Mutating a nanobody against a bacterial LSM domain-containing protein

The target was a bacterial LSM domain-containing protein, with this sequence: MQDSKSTYKKEYRNITIRTTDGSTLQGKVNIGIKERVSDIFTKTENPFIVLLDAEHRDGSGKVLFVNKRNIVWVEPGDQ

The starting binder was this nanobody, numbered sequentially rather than by an antibody scheme: QVQLVESGGGLVQPGRSLRLSCAASGYTRGLYYAAWYRQAPGKQRELVASIEGEDDIEYADSVKGRFTISRDNGKNTVYLQMNSLKPEDTAVYYCNVGYGRYWGQGTQVTVSS

Backbone model:
């Protein structure tokens, strides 16, 4: 197992998500320091992403578990 | 601290134009969604215009063809160009970002002879 001291540090990244029901969600994802937003989709088998501090038409400030199957596109924010 | 500051309101004659600005200081998610609402005395607050993404722009029927919403993400600012103003446009205008989460304090627009 690789020494993980440098990898346990995490970073929040703003993203915008379009869902198959036509909704738009904005929030933060937590990624490792050497990872990119795309790794959530290409390097993990978890069917859900965790969207922190979400903003959308039905509310704000909550955590959403978003099924990857229902995502049309994701746009990473600049921070 | 997120602060929305509207400016550009005032007293104008019917048929004239005003341009409202809203600076969204401290809001860091870009202006993917932004909106203008208004509230006339004795009435409920109503949506005037919203912009979401590149192409999803909506207007209240009463302002279509006269008002234009726009934004400049480099300045973190949303605008409302109001042409051909009518007395019924008289209201306090509020900007909104974060899908209802953050609101400005409003700027008064008065259209009167």
């Amino acid at each position: 197992m690789q020494d993980s001291k440098s990898t346990y540090k995490k970073e929040y990244r703003n993203i915008t998500i379009r869902t198959t029901d036509g909704s738009t969600l904005q929030g933060k994802v937590n990624i490792g320091i050497k990872e990119r937003v795309s790794d959530i989709f290409t390097k993990t088998e978890n069917p859900f992403i965790v969207l922190l501090d979400a903003e959308h038409r039905d509310g704000s400030g909550k955590v959403l578990f978003v099924n990857k199957r229902n995502i049309v596109w994701v746009e990473p924010g600049d921070q | 601290q997120v602060q929305l500051v509207e400016s550009g309101g005032g007293l104008v004659q019917p048929g004239r134009s005003l341009r409202l600005s809203c600076a969204a200081s401290g809001y860091t998610r870009g202006l993917y969604y932004a909106a203008w609402y208004r509230q006339a005395p004795g009435k409920q607050r109503e949506l005037v215009a919203s912009i979401e993404g590149e192409d999803d722009i909506e207007y209240a029927d009463s302002v279509k063809g006269r008002f234009t919403i726009s934004r400049d993400n480099g300045k973190n600012t949303v605008y409302l160009q109001m042409n051909s103003l009518k007395p019924e446009d008289t209201a306090v205008y509020y900007c909104n970002v974060g899908y209802g989460r953050y609101w400005g304090q409003g700027t008064q627009v008065t259209v009167s002879s």

All structures and outcomes here were predicted by computation, not measured, and real binding may differ.

The first variant was R29L/R101Y. In the binder's CDR1, R29 had formed salt bridges with target D53 and E55, hydrogen-bonded to N14, Q26 and the D53 backbone, and lain across Q26, G27 and E55. In CDR3, R101 had paired with the same acids and touched target S60. The variant was predicted to bind far worse than the starting design, which remained the incumbent, the best design so far. It could not be placed reliably on the target. Lost polar contacts around the acids were a likely cause, though neither mutation could be blamed separately.

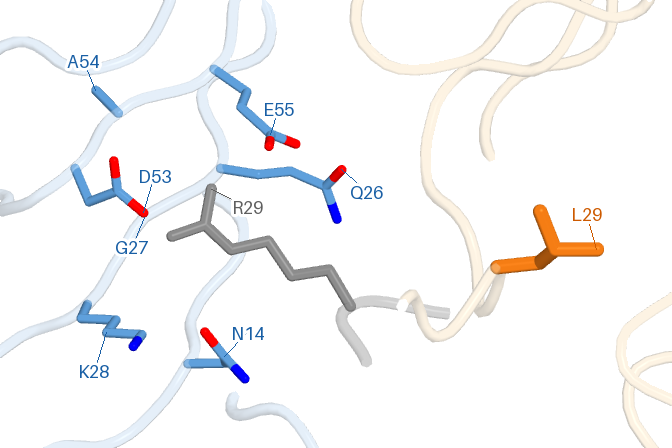
R29L laid onto the earlier design's pose, with the old side chain in gray, the new one in orange, and target residues including N14, Q26, D53 and E55 in blue. Here and below, any dashes link polar atoms that lie close in one sampled model; the text goes by what most predictions agree on, which may be fewer bonds.

Next came Y32N, in CDR1, where the tyrosine had rested against target T16, T24 and W73. Predicted binding was essentially unchanged, and the incumbent stayed. The asparagine only grazed target T24 and Q26, which suggested that the interface did not depend on the large ring.

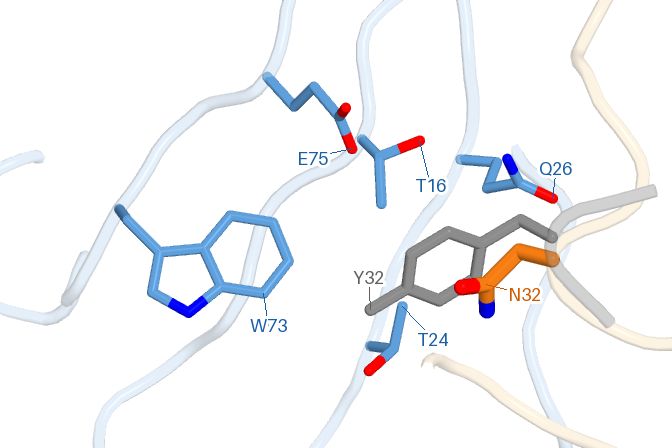
Y32N with target T16, T24, Q26, W73 and E75.

Y99F removed the hydroxyl from a CDR3 tyrosine that had lain against target E55, H56 and R57. This mutation was predicted to be very harmful, and no dependable binding arrangement emerged. The hydroxyl may have suited these polar neighbors, but it had no identified hydrogen bond to the target, so the contacts did not explain the loss.

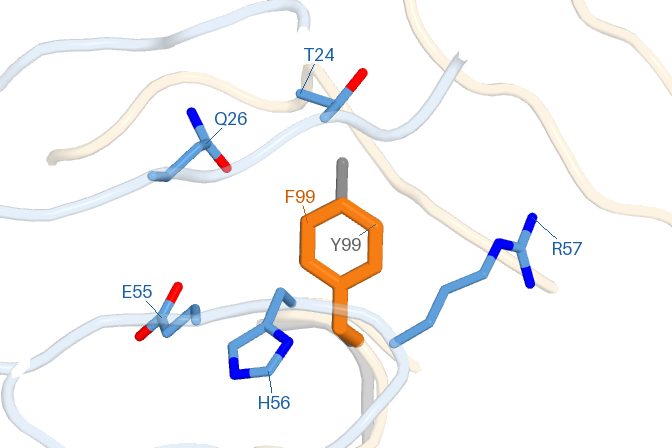
Y99F with target T24, Q26, E55, H56 and R57.

Back in CDR1, Y33D put a short acid in place of a tyrosine that had only brushed target R57. Predicted binding was greatly reduced, and the binder's position became uncertain. So faint a contact could hardly account for that. Perhaps the ring had supported the binder's own loops.

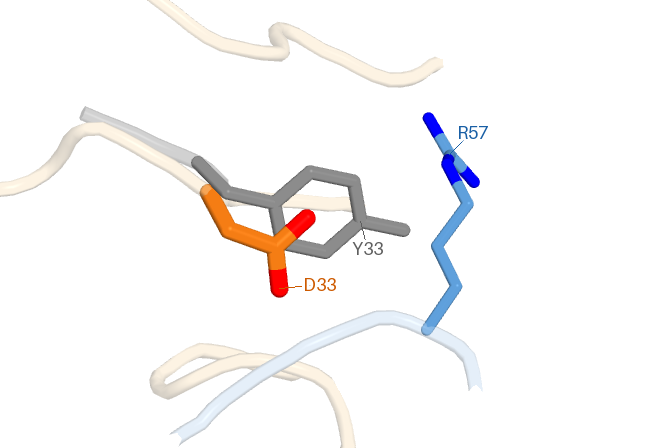
Y33D laid onto the earlier design's pose, with target R57.

Y99Q exchanged the binder's ring beside target E55, H56 and R57 for a flexible amide. The variant was predicted to bind far worse than the incumbent and had no well-defined placement. Polarity without a ring apparently served no better than a ring without its hydroxyl.

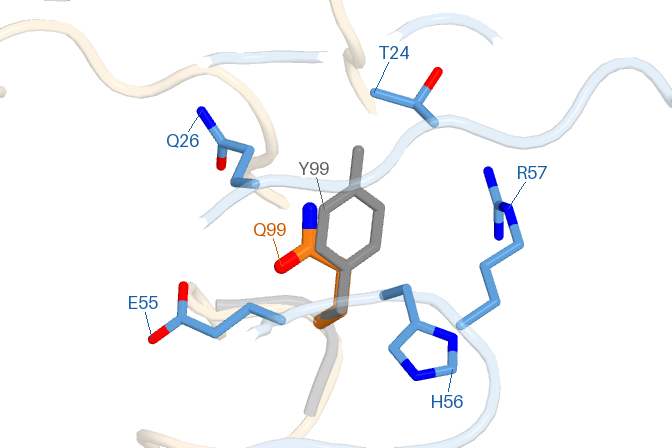
Y99Q superimposed on the earlier design's pose, with target residues including E55, H56 and R57.

In CDR2, E52R reversed the charge of a glutamate that had formed a salt bridge with target R57. It was predicted to be harmful. No trustworthy complex was available to inspect, but the mutation had probably turned an attraction into a repulsion between arginines.

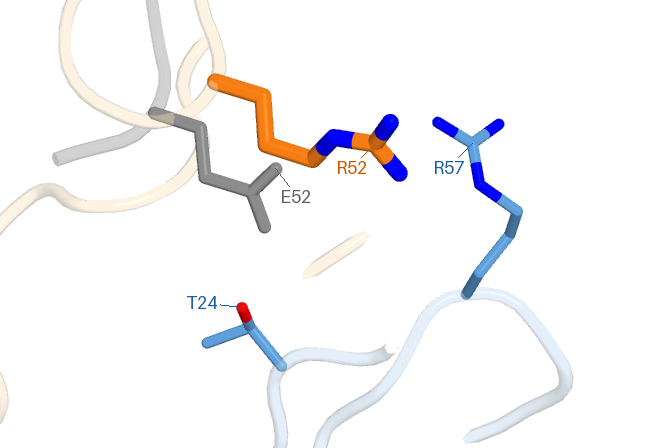
E52R with target T24 and R57.

Y33Q tried a neutral amide in place of the CDR1 tyrosine that had skimmed target R57. Predicted binding was sharply reduced, with no settled position for the binder. Since glutamine and aspartate both fared badly, the missing tyrosine seemed a better explanation than added charge.

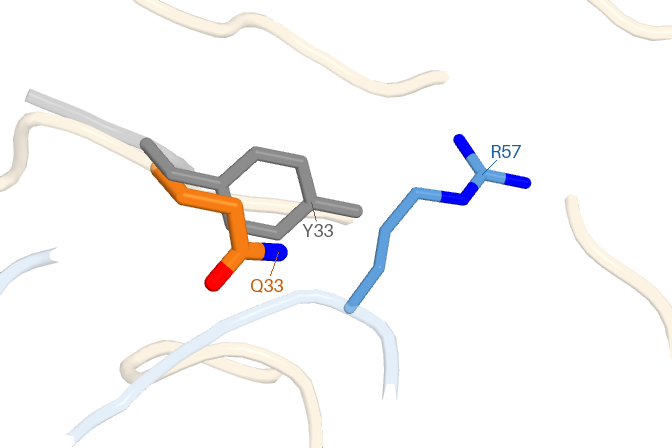
Y33Q with target R57.

G30K added a long, positive side chain to CDR1, where glycine had made no lasting contact with the target. This variant was predicted to bind better and became the incumbent. K30 formed a salt bridge with target E75, and its backbone took over from that of binder R29 in hydrogen-bonding to target Q26. Nearby, binder Y27 settled against target E55, while binder Y32 gained a hydrogen bond to target T24 and lost its packing against W73. Reaching an unused acid was the likely benefit, although the shifts along the loop may have contributed.

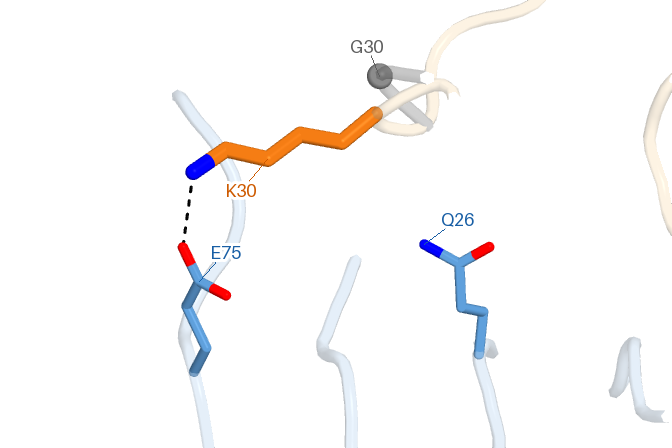
G30K with target Q26 and E75.

With K30 carried forward, D56Y replaced a CDR2 aspartate that had made only glancing contact with target R57. The mutation was predicted to be harmless, but it offered no gain and was not kept. The tyrosine found no consistent partner, so this position probably lay at the fringe of the interface.

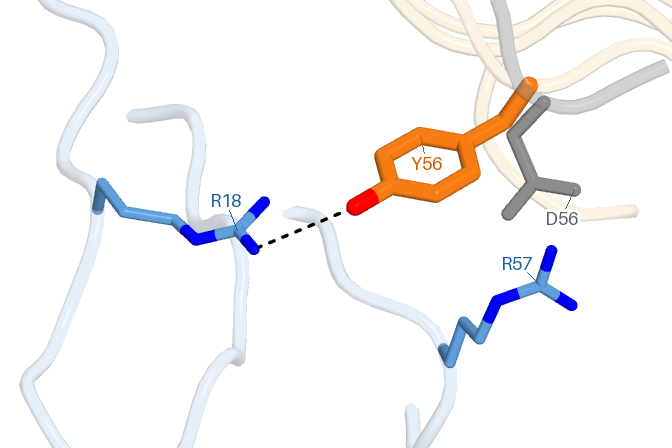
D56Y with target R18 and R57.

R29M put methionine in CDR1, where the arginine had packed along target N14, Q26, G27 and E55, paired with D53 and E55, and hydrogen-bonded to N14 and the backbones of Q26 and D53. The variant was predicted to bind much worse, and its placement was unreliable. Methionine kept much of arginine's length but could not donate hydrogen bonds, suggesting that filling the space was not enough.

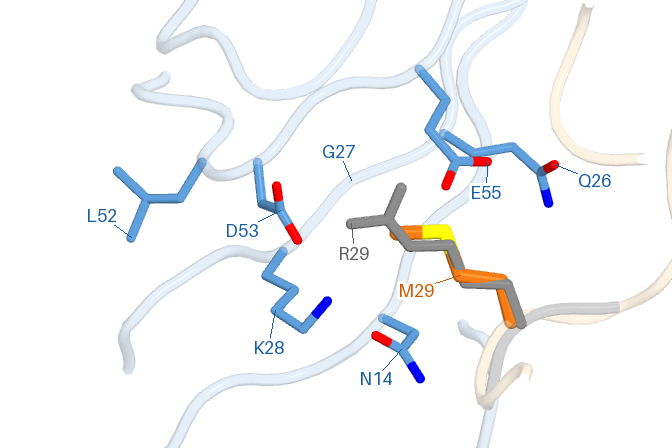
R29M with target residues including N14, Q26, G27, D53 and E55.

Y32V shortened the CDR1 residue that by then lay against target T16, T24 and Q26 and hydrogen-bonded to T24. Predicted binding was improved, making G30K/Y32V the incumbent. Valine kept the packing against T24 and Q26 without the hydrogen bond. Its compact, branched shape may have fitted this strand more snugly than either the bulky tyrosine or the polar asparagine, though asparagine had been tried before K30 was present.

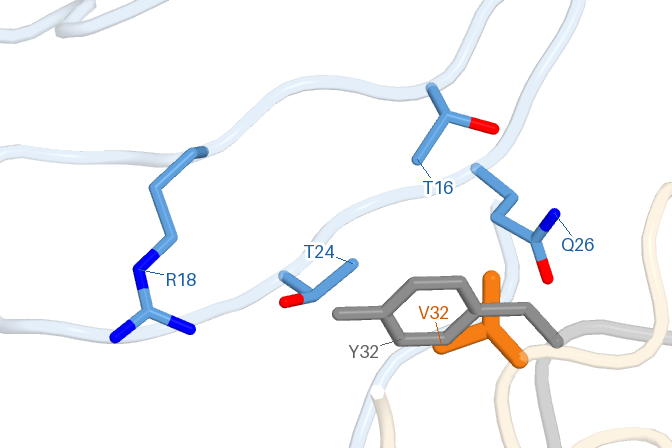
Y32V with target T16, R18, T24 and Q26.

R29L was then made on its own. The binder's arginine had still been lying along target N14, Q26 and G27, with salt bridges to D53 and E55 and hydrogen bonds to N14 and the D53 backbone. The mutation was predicted to be severely harmful, leaving no credible docking arrangement. Leucine was therefore damaging even with binder R101 intact, plausibly because, like methionine, it offered nothing to the target's polar groups.

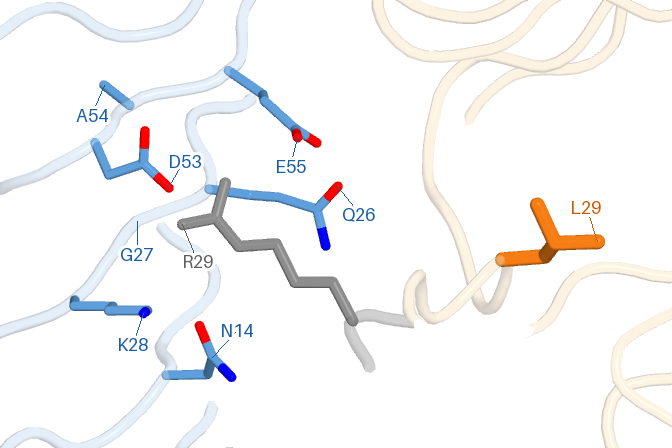
R29L laid onto the earlier design's pose, with target residues including N14, Q26, G27, D53 and E55.

Y99E introduced an acid where the CDR3 tyrosine had leaned on target E55, H56 and R57. Predicted binding was greatly reduced, and the complex was too uncertain to read contacts from. Repulsion from target E55 was possible, but the neutral replacements had also done poorly. The simpler inference was that this site needed tyrosine's ring and hydroxyl together.

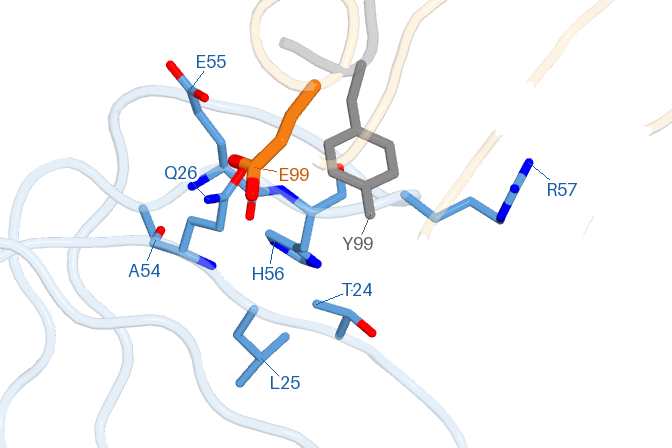
Y99E superimposed on the earlier design's pose, with target residues including Q26, E55, H56 and R57.

Further along CDR3, Y102R replaced a tyrosine that had scarcely reached target E55. The variant was predicted to bind far worse. R102 did form a salt bridge with E55, and binder R101 gained hydrogen bonds to the target backbone at H56, R57 and G59. However, R101 lost its salt bridge with target D53, and binder R29 and Y99 no longer packed against target E55. The added arginine seemed to have disturbed a better arrangement around an acid that was already well served.

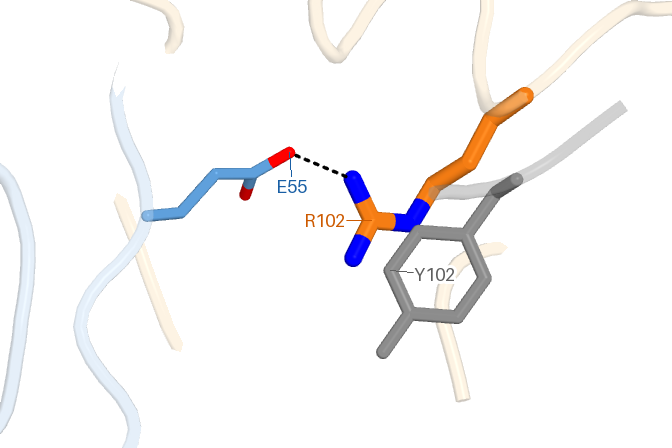
Y102R with target E55.

Y27N changed a CDR1 tyrosine that had both hydrogen-bonded to target E55 and rested against it. This was predicted to be very harmful. The asparagine held no persistent contact with the target, most likely because it was too short to carry its polar group as far as E55.

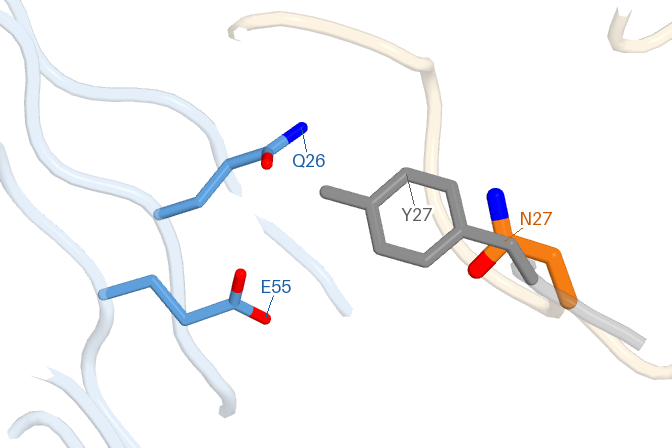
Y27N with target Q26 and E55.

R29Y/G53N altered CDR1 and CDR2 together. Binder R29 had held its salt bridges with target D53 and E55, its hydrogen bonds to N14 and the D53 backbone, and its packing along the neighboring surface. Binder G53 had lacked any regular partner. The pair was predicted to be helpful, and both mutations joined the incumbent.

Y29 lay over target N14, Q26, G27 and E55 and hydrogen-bonded to both the side chain and the backbone of D53. Binder N53 made hydrogen bonds to target R18 and T24. In addition, the backbone of binder T28 bonded to target N14, and binder E54 formed a salt bridge with target R18, while binder Y99 came away from target E55. Tyrosine appeared to preserve arginine's combination of broad packing and a hydrogen-bond donor, without the charge. Neither mutation was tried alone, so the gain could have come from either or both.

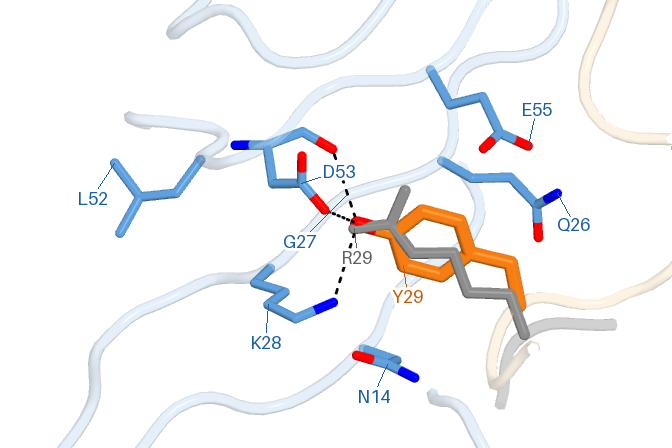
R29Y with target residues including N14, Q26, G27, D53 and E55.

Y29D then placed an aspartate where that CDR1 tyrosine had covered target N14, Q26, G27 and E55 and bonded to D53. Predicted binding was steeply reduced, and the incumbent stood. D29 ended up elsewhere, touching target D78 and hydrogen-bonding to its backbone despite their like charges, and binder T28 lost its hydrogen bonds to target N14. A short, negative side chain probably could neither span the original site nor sit comfortably beside its acids.

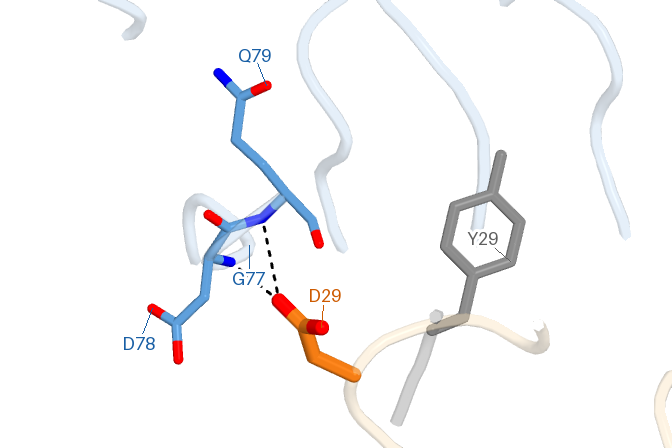
Y29D with target G77, D78 and Q79, the old binder laid onto the new pose.

The best design overall thus carried R29Y/G30K/Y32V/G53N. It was predicted to bind far better than the starting nanobody, and its interface was modelled with confidence.

Its sequence was: QVQLVESGGGLVQPGRSLRLSCAASGYTYKLVYAAWYRQAPGKQRELVASIENEDDIEYADSVKGRFTISRDNGKNTVYLQMNSLKPEDTAVYYCNVGYGRYWGQGTQVTVSS

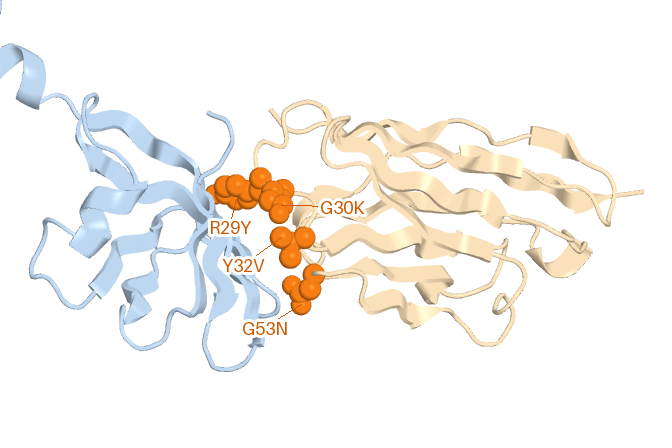
The whole final complex, with the target in pale blue, the binder in pale orange and the side chains that differ from the start as orange spheres.

Taken together, the predictions favored a binder that surrounded target D53 and E55 with large side chains able to donate hydrogen bonds. These were tyrosine at binder position 27, arginine or tyrosine at 29 (the latter tried only alongside N53), and arginine at 101, whose contribution was never isolated. They also favored tyrosine at 99 against target H56 and R57, an acid at 52 facing R57, lysine at 30 reaching E75, and a compact valine at 32 on T24 and Q26. Binder T28 held target N14, and binder N53 and E54 extended the interface to target R18, although their separate worth remained unknown.

The predictions argued against leucine, methionine or aspartate at binder position 29, a short side chain at 27, a positive charge at 52, and an extra arginine at 102. They disfavored every replacement tried for binder Y99 and Y33, even though Y33 hardly met the target. Added positive charge paid off in these models where it reached an unpaired acid, and proved costly where it crowded one that already had partners.